The starting design, a 65-residue minibinder, was modelled against a DUF600 domain-containing protein from Pseudoalteromonas.

Target: MNTEQAYNTIANVLFAHFEPNEQFDRLELKMEIGDGATSREVWKYFNGVSSQPIGKSLPLQAGADLRRAVFFLRDNLLETANEQIWGLTFILYPDSSFNIEYTYEKSDWLKGGE

Starting design: SLGPMVVDFIDGDGRVVTFRFDRDNPSEAMRAHLLALIERYRDDPELHAIARSLLREWEELKAAQ

The predicted pose of the binder on its target:
């Protein structure tokens, strides 16, 4: 896998999870990444209102695809830039452009007892 | 649903267990699942600590209702 493939994987999962005629200003994947656990949330933003997908569950295979792509991005940033991330927000626009925001601290629940 | 926070626990063998955490509606069924995860990972200190942290979060959310 490479960085472009990882971005494309995330974008494709997000686009496929909403109906083709569904309106949005942006989609967001928020992932938190620990050493033995991860979390994910998917949000739609439209007309100043955020919501989560109605009536759809993310298939297990799509969840696994997201984890693979996000783990690659984490490992690649550590290997090539010496940056340790503990999460990201992938922001996807209707024209297929995107932005990524990284999280450099673990959430409290991922720290466990410390 | 993509609504709740979806948590994947990944053990040393690569086995994945998925937990759906609805932080807006902390249910007794969710609490029972967290207790089961705590027992499941009793010999895995990192995953055990994470499962206990999610139970603490559940307790805090419940108390705030």

The binder's first strand paired with a target strand, V6, D8 and I10 forming backbone hydrogen bonds to target R40, T38 and G36. Its second helix lay against target W109, L110 and G112. All structures and changes in binding were computed, not measured. Each design was made from, and compared with, the best so far, called the template. Swapped residues always belong to the binder.

## Design 1: E57N

E57, in the second helix, only grazed target W109. Against the template, E57N likely tied on binding. Asparagine made equally faint contact, suggesting that neither polar side chain offered the indole ring much. The template was unchanged.

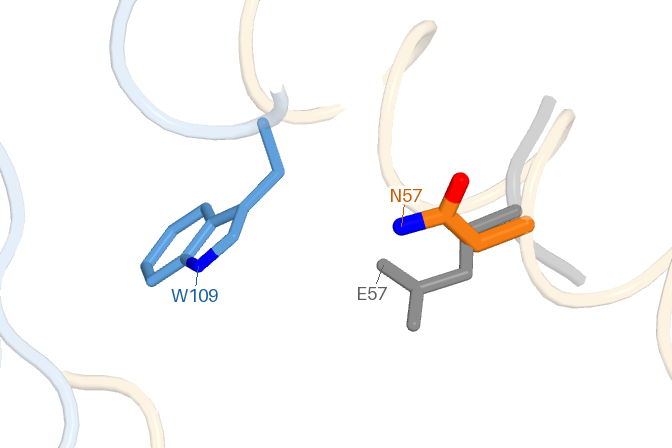
E57N beside target W109, with the old side chain gray, the new one orange and target residues blue. Dashes in these pictures mark polar contacts in a single prediction; the discussion ignores those that don't recur across predictions.

## Design 2: V7M

V7, in the first strand, rested on target W109. As a result of V7M, predicted affinity decreased. Methionine reached target S39 as well as W109, but binder I50 lost its packing on target A37, and binder S53 on W109. The longer side chain may have crowded the helix away. V7 was retained.

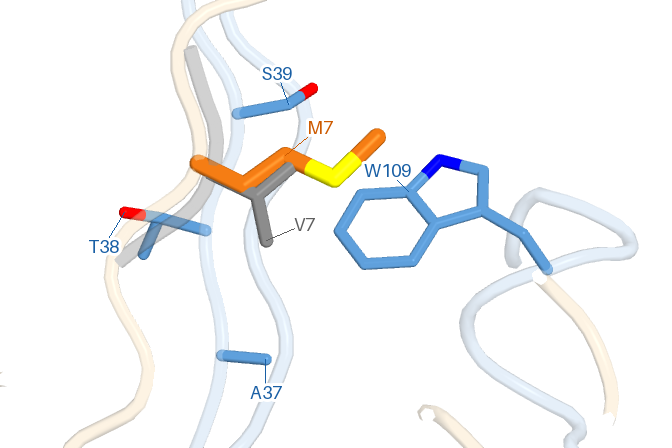
V7M with target A37, T38, S39 and W109.

## Design 3: I10K and R20Y

I10 bonded to the backbone of target G36 and lay against F71, while R20, in the second strand, had no stable target contact. For the pair, the modelled result was much poorer binding. The binder adopted a different pose, with K10 merely brushing target P53. Y20 bonded to the backbone of target G34 and G36 and contacted G36, A37, T38 and F71. Lysine probably suited the site beside F71 badly, though neither swap was tested alone. Both were discarded.

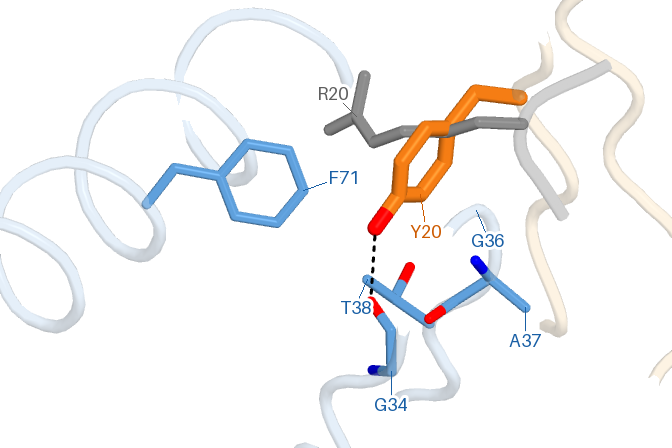
R20Y with target G34, G36, A37, T38 and F71, the old binder superposed on the new pose.

## Design 4: E57M

E57 still sat at the fringe of target W109. Introduced into the template, E57M produced a predicted gain in binding. Methionine packed against the tryptophan, as neither glutamate nor asparagine had, probably because a long, flexible, nonpolar side chain could reach and cover the ring. This design became the template.

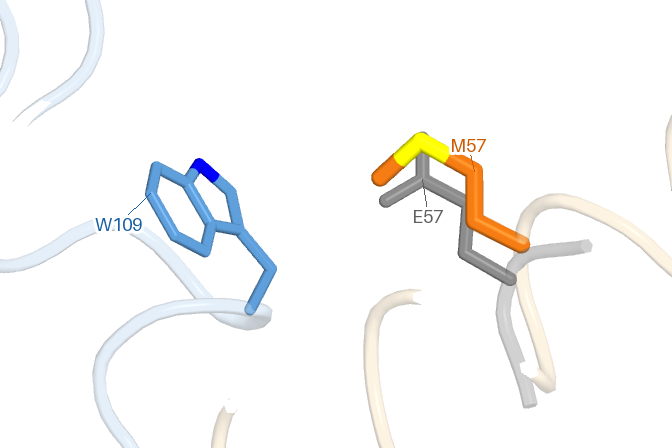
E57M beside target W109.

## Design 5: V7L and F9Q

V7 contacted target W109, and its strand neighbour F9 lightly touched target G36. Against the template, the pair likely lost by a wide margin. L7 reached target S39 and W109, and Q9 only skimmed G36 and A37. Binder I50 left target L110, and binder S53 lost the template's hydrogen bond to the backbone of target G113. Crowding at position 7, as suspected for methionine, and polarity at position 9 could each have contributed. Neither swap was kept.

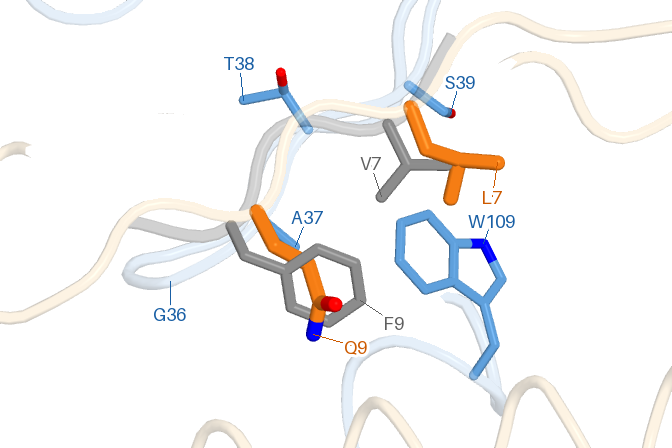
V7L and F9Q with target G36, A37, T38, S39 and W109.

## Design 6: A49S

A49, in the second helix, lay against target G112. With A49S, computed affinity held. Serine kept that contact and bonded to the backbone of target G113, while binder S53 lost its bond there. One hydrogen bond may simply have replaced another. The template stood.

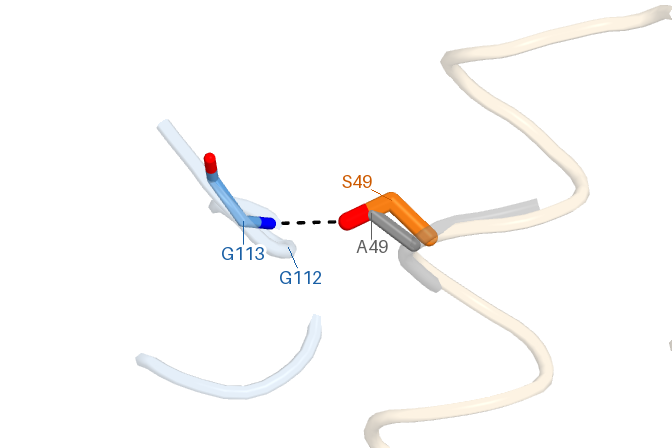
A49S with target G112 and G113.

## Design 7: R23K

R23, in a loop, formed a salt bridge with target E41. R23K left predicted binding essentially unaffected. Lysine preserved the bridge, so either positive side chain appeared to serve. The bond from binder S53 to target G113 again disappeared, at no evident cost. R23 stayed.

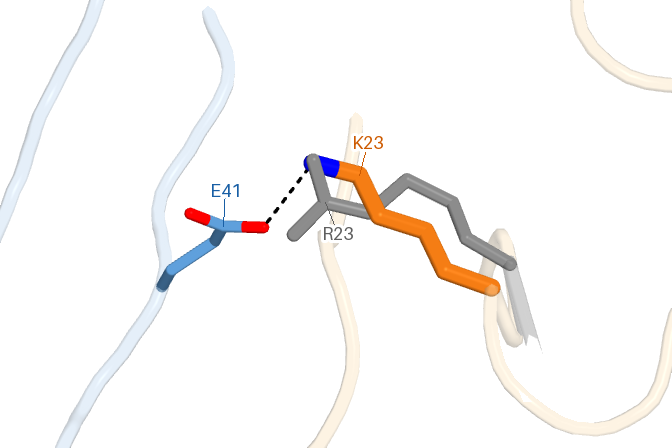
R23K with target E41.

## Design 8: S53A

S53, in the second helix, packed against target W109 and bonded to the backbone of G113. Introduced into the template, S53A produced no net change in modelled binding. Alanine contacted W109 and G112 without the hydrogen bond, suggesting that the hydroxyl was dispensable. The swap was not adopted.

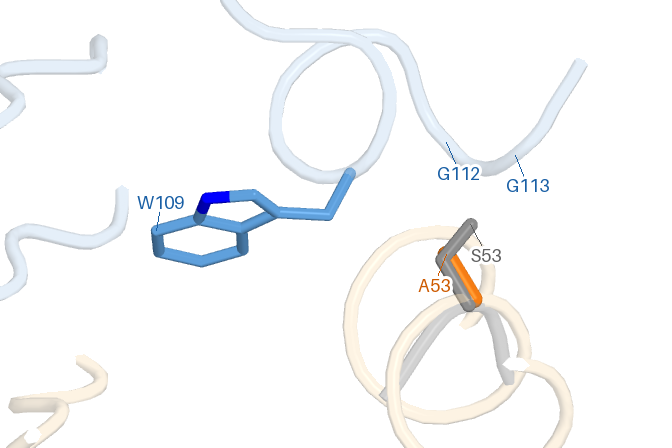
S53A with target W109, G112 and G113.

## Design 9: D8E

D8 paired with the backbone of target T38, formed salt bridges with R40 and R67, and leaned on R67. Against the template, D8E likely bound about equally well. Glutamate reproduced all these interactions, presumably because the flexible arginines accommodated its extra length. The template kept D8.

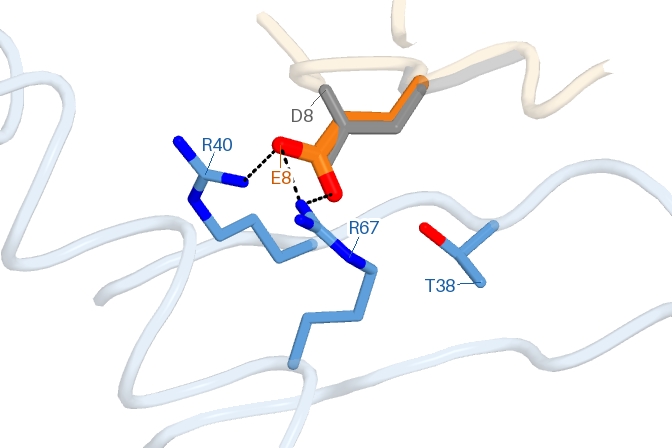
D8E with target T38, R40 and R67.

## Design 10: R23V and L47S

R23 bridged to target E41, and L47, in the second helix, covered target G36. As a result of the two swaps, predicted affinity fell sharply. Neither new residue held a lasting target contact. Binder I10 also left target F71 and binder A49 left G112, and new contacts from binder F9 and S53 did not compensate. Losing the salt bridge, the nonpolar cover on G36, or both could have been responsible. The pair was dropped.

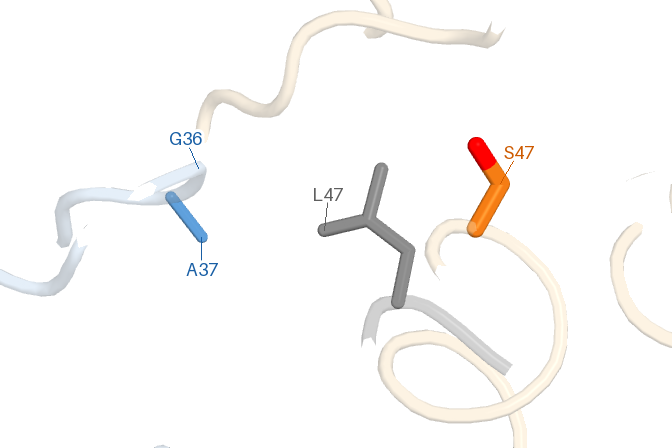
L47S with target G36 and A37.

## Design 11: A49H

A49 rested on target G112. The computed result for A49H was essentially unchanged binding. Histidine stayed on G112 and bonded to the backbone of target K111, while binder S53 lost its bond to G113. As with serine, the exchange seemed to bring no net benefit, although the site evidently had room for a ring. The template was unchanged.

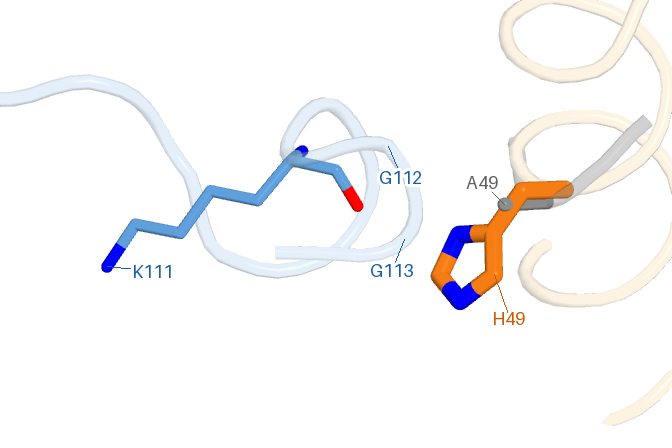
A49H with target K111, G112 and G113.

## Design 12: L2Y

L2, in the N-terminal loop, made only glancing contact with target E41 and W43. Introduced into the template, L2Y produced no net change in predicted binding. Tyrosine just brushed W43, and the bond from binder S53 to target G113 lapsed. The position was probably too peripheral to matter, and L2 remained.

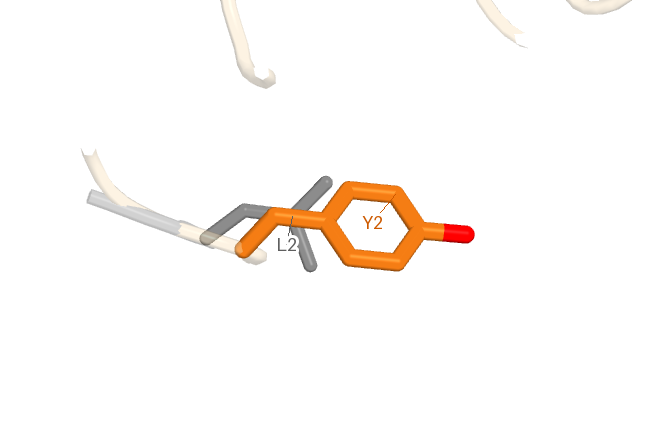
L2Y, with no target residue near enough to be drawn.

## Design 13: F9W

F9 lay in marginal contact with target G36. Against the template, F9W likely lost heavily on binding. Tryptophan pressed on target A37, and binder M5 took the place of V7 against target W109. The larger ring may have forced the paired strand to shift. The swap was rejected.

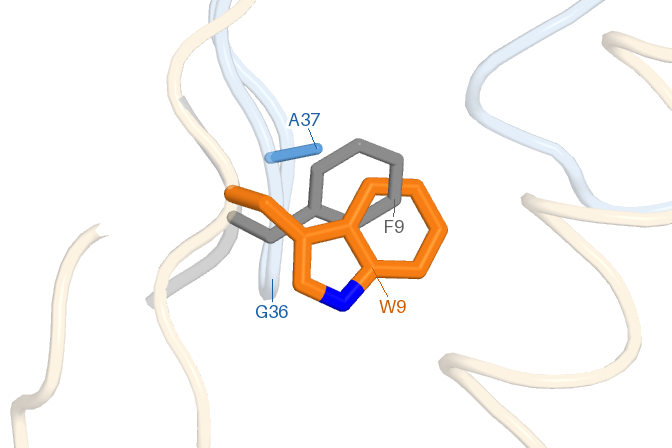
F9W with target G36 and A37.

## Design 14: A49G

A49 was still set against target G112. As a result of A49G, modelled affinity increased. Glycine itself scarcely touched target G112 and G113, but binder E46 and I50 now packed against G113. I50 gave up target L110, and binder S53 its bond to G113. Removing the side chain may have let the target's glycine-rich end settle closer to the helix, which alanine, serine and histidine apparently did not allow. This design became the template.

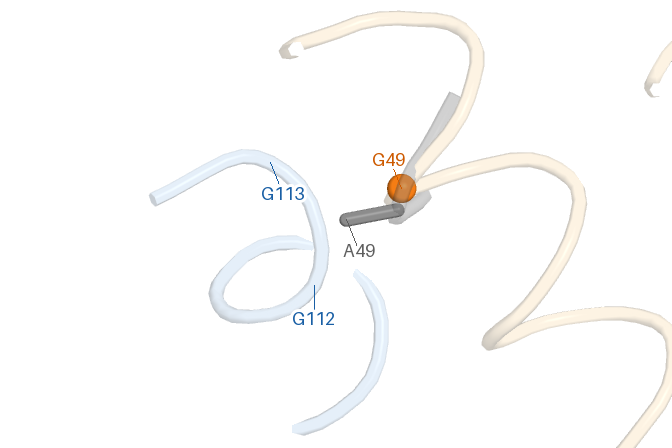
A49G with target G112 and G113.

## Design 15: L47Y

L47 sat over target G36. For L47Y, the prediction was poorer binding. Tyrosine still covered G36, and binder I50 regained target L110. However, binder I10 and E46 both lost their hydrogen bonds to the G36 backbone, and E46 left target G113. The bulkier ring probably disturbed the end of the strand pairing. L47 was retained.

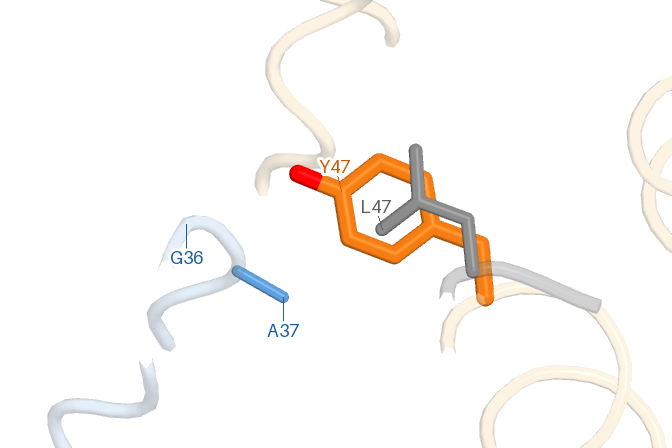
L47Y with target G36 and A37.

## Design 16: P4I and F9L

P4, early in the first strand, lay against target Q52 and bonded to it through its backbone, while F9 grazed target G36. Introduced into the template, the pair produced a predicted gain in binding. I4 kept only the hydrogen bond, and L9 lightly touched G36 and A37, so the contacts did not explain the result. Isoleucine may suit a strand better than proline, or leucine may have fitted more easily than an aromatic ring, but neither was tested alone. Both swaps entered the template.

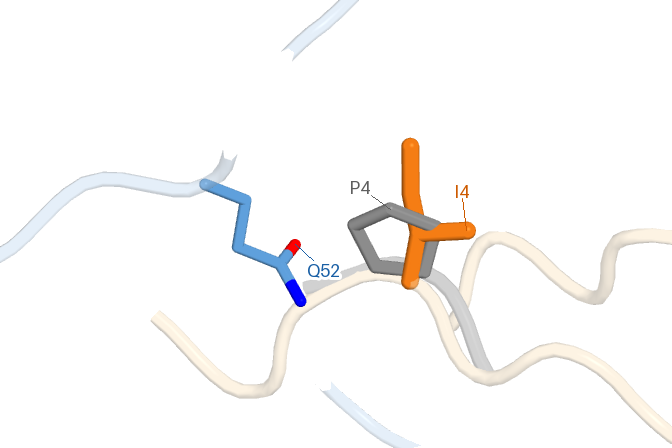
P4I with target Q52.

## Design 17: I50L and L54M

In the second helix, I50 contacted target A37, W109 and G113, and L54 contacted W109. Against the template, the pair likely tied on binding. L50 exchanged A37 for G36 and L110, M54 stayed on W109, and binder S53 gained a bond to the W109 backbone. The patch seemed to accept similar nonpolar side chains interchangeably. The template stood.

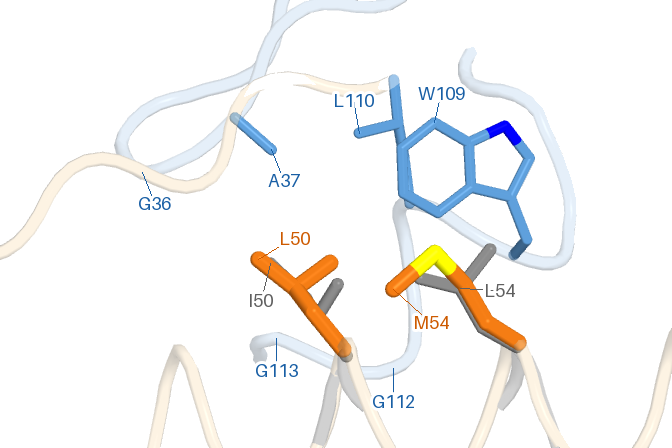
I50L and L54M with target G36, A37, W109, L110, G112 and G113.

## The resulting binder

Design 16 was the best overall, carrying P4I, F9L, A49G and E57M. It was predicted to bind far better than the starting design, with a confidently modelled interface.

Final design: SLGIMVVDLIDGDGRVVTFRFDRDNPSEAMRAHLLALIERYRDDPELHGIARSLLRMWEELKAAQ

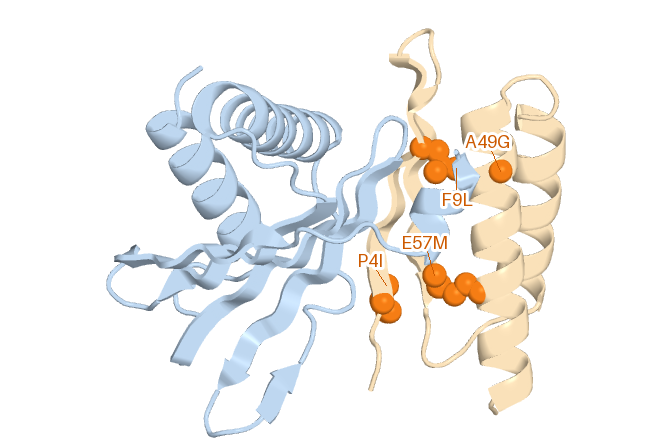
The final complex, with the target pale blue, the binder pale orange and side chains differing from the start as orange spheres.

For this target, the predictions favored a strand paired with G36, T38 and R40 through binder positions 10, 8 and 6, with isoleucine at 10 against target F71. They also favored nonpolar cover for target W109, from compact V7, aliphatic residues at 50 and 54, and methionine at 57. Either acid served at binder position 8, facing target R40 and R67, and either arginine or lysine at 23, facing E41. Near target G112 and G113, glycine did best at binder position 49, and serine or alanine sufficed at 53. Leucine was preferred at 47, over target G36, and the best design had isoleucine at 4 and leucine at 9.

The predictions disfavored extra bulk at binder positions 7, 9 and 47, where larger side chains touched the target but disrupted neighbouring contacts. Polar residues at 9, 10 and 47 also appeared in designs predicted to bind much worse, though always alongside a second swap. New hydrogen bonds to the backbone of the target's C-terminal end brought no predicted benefit.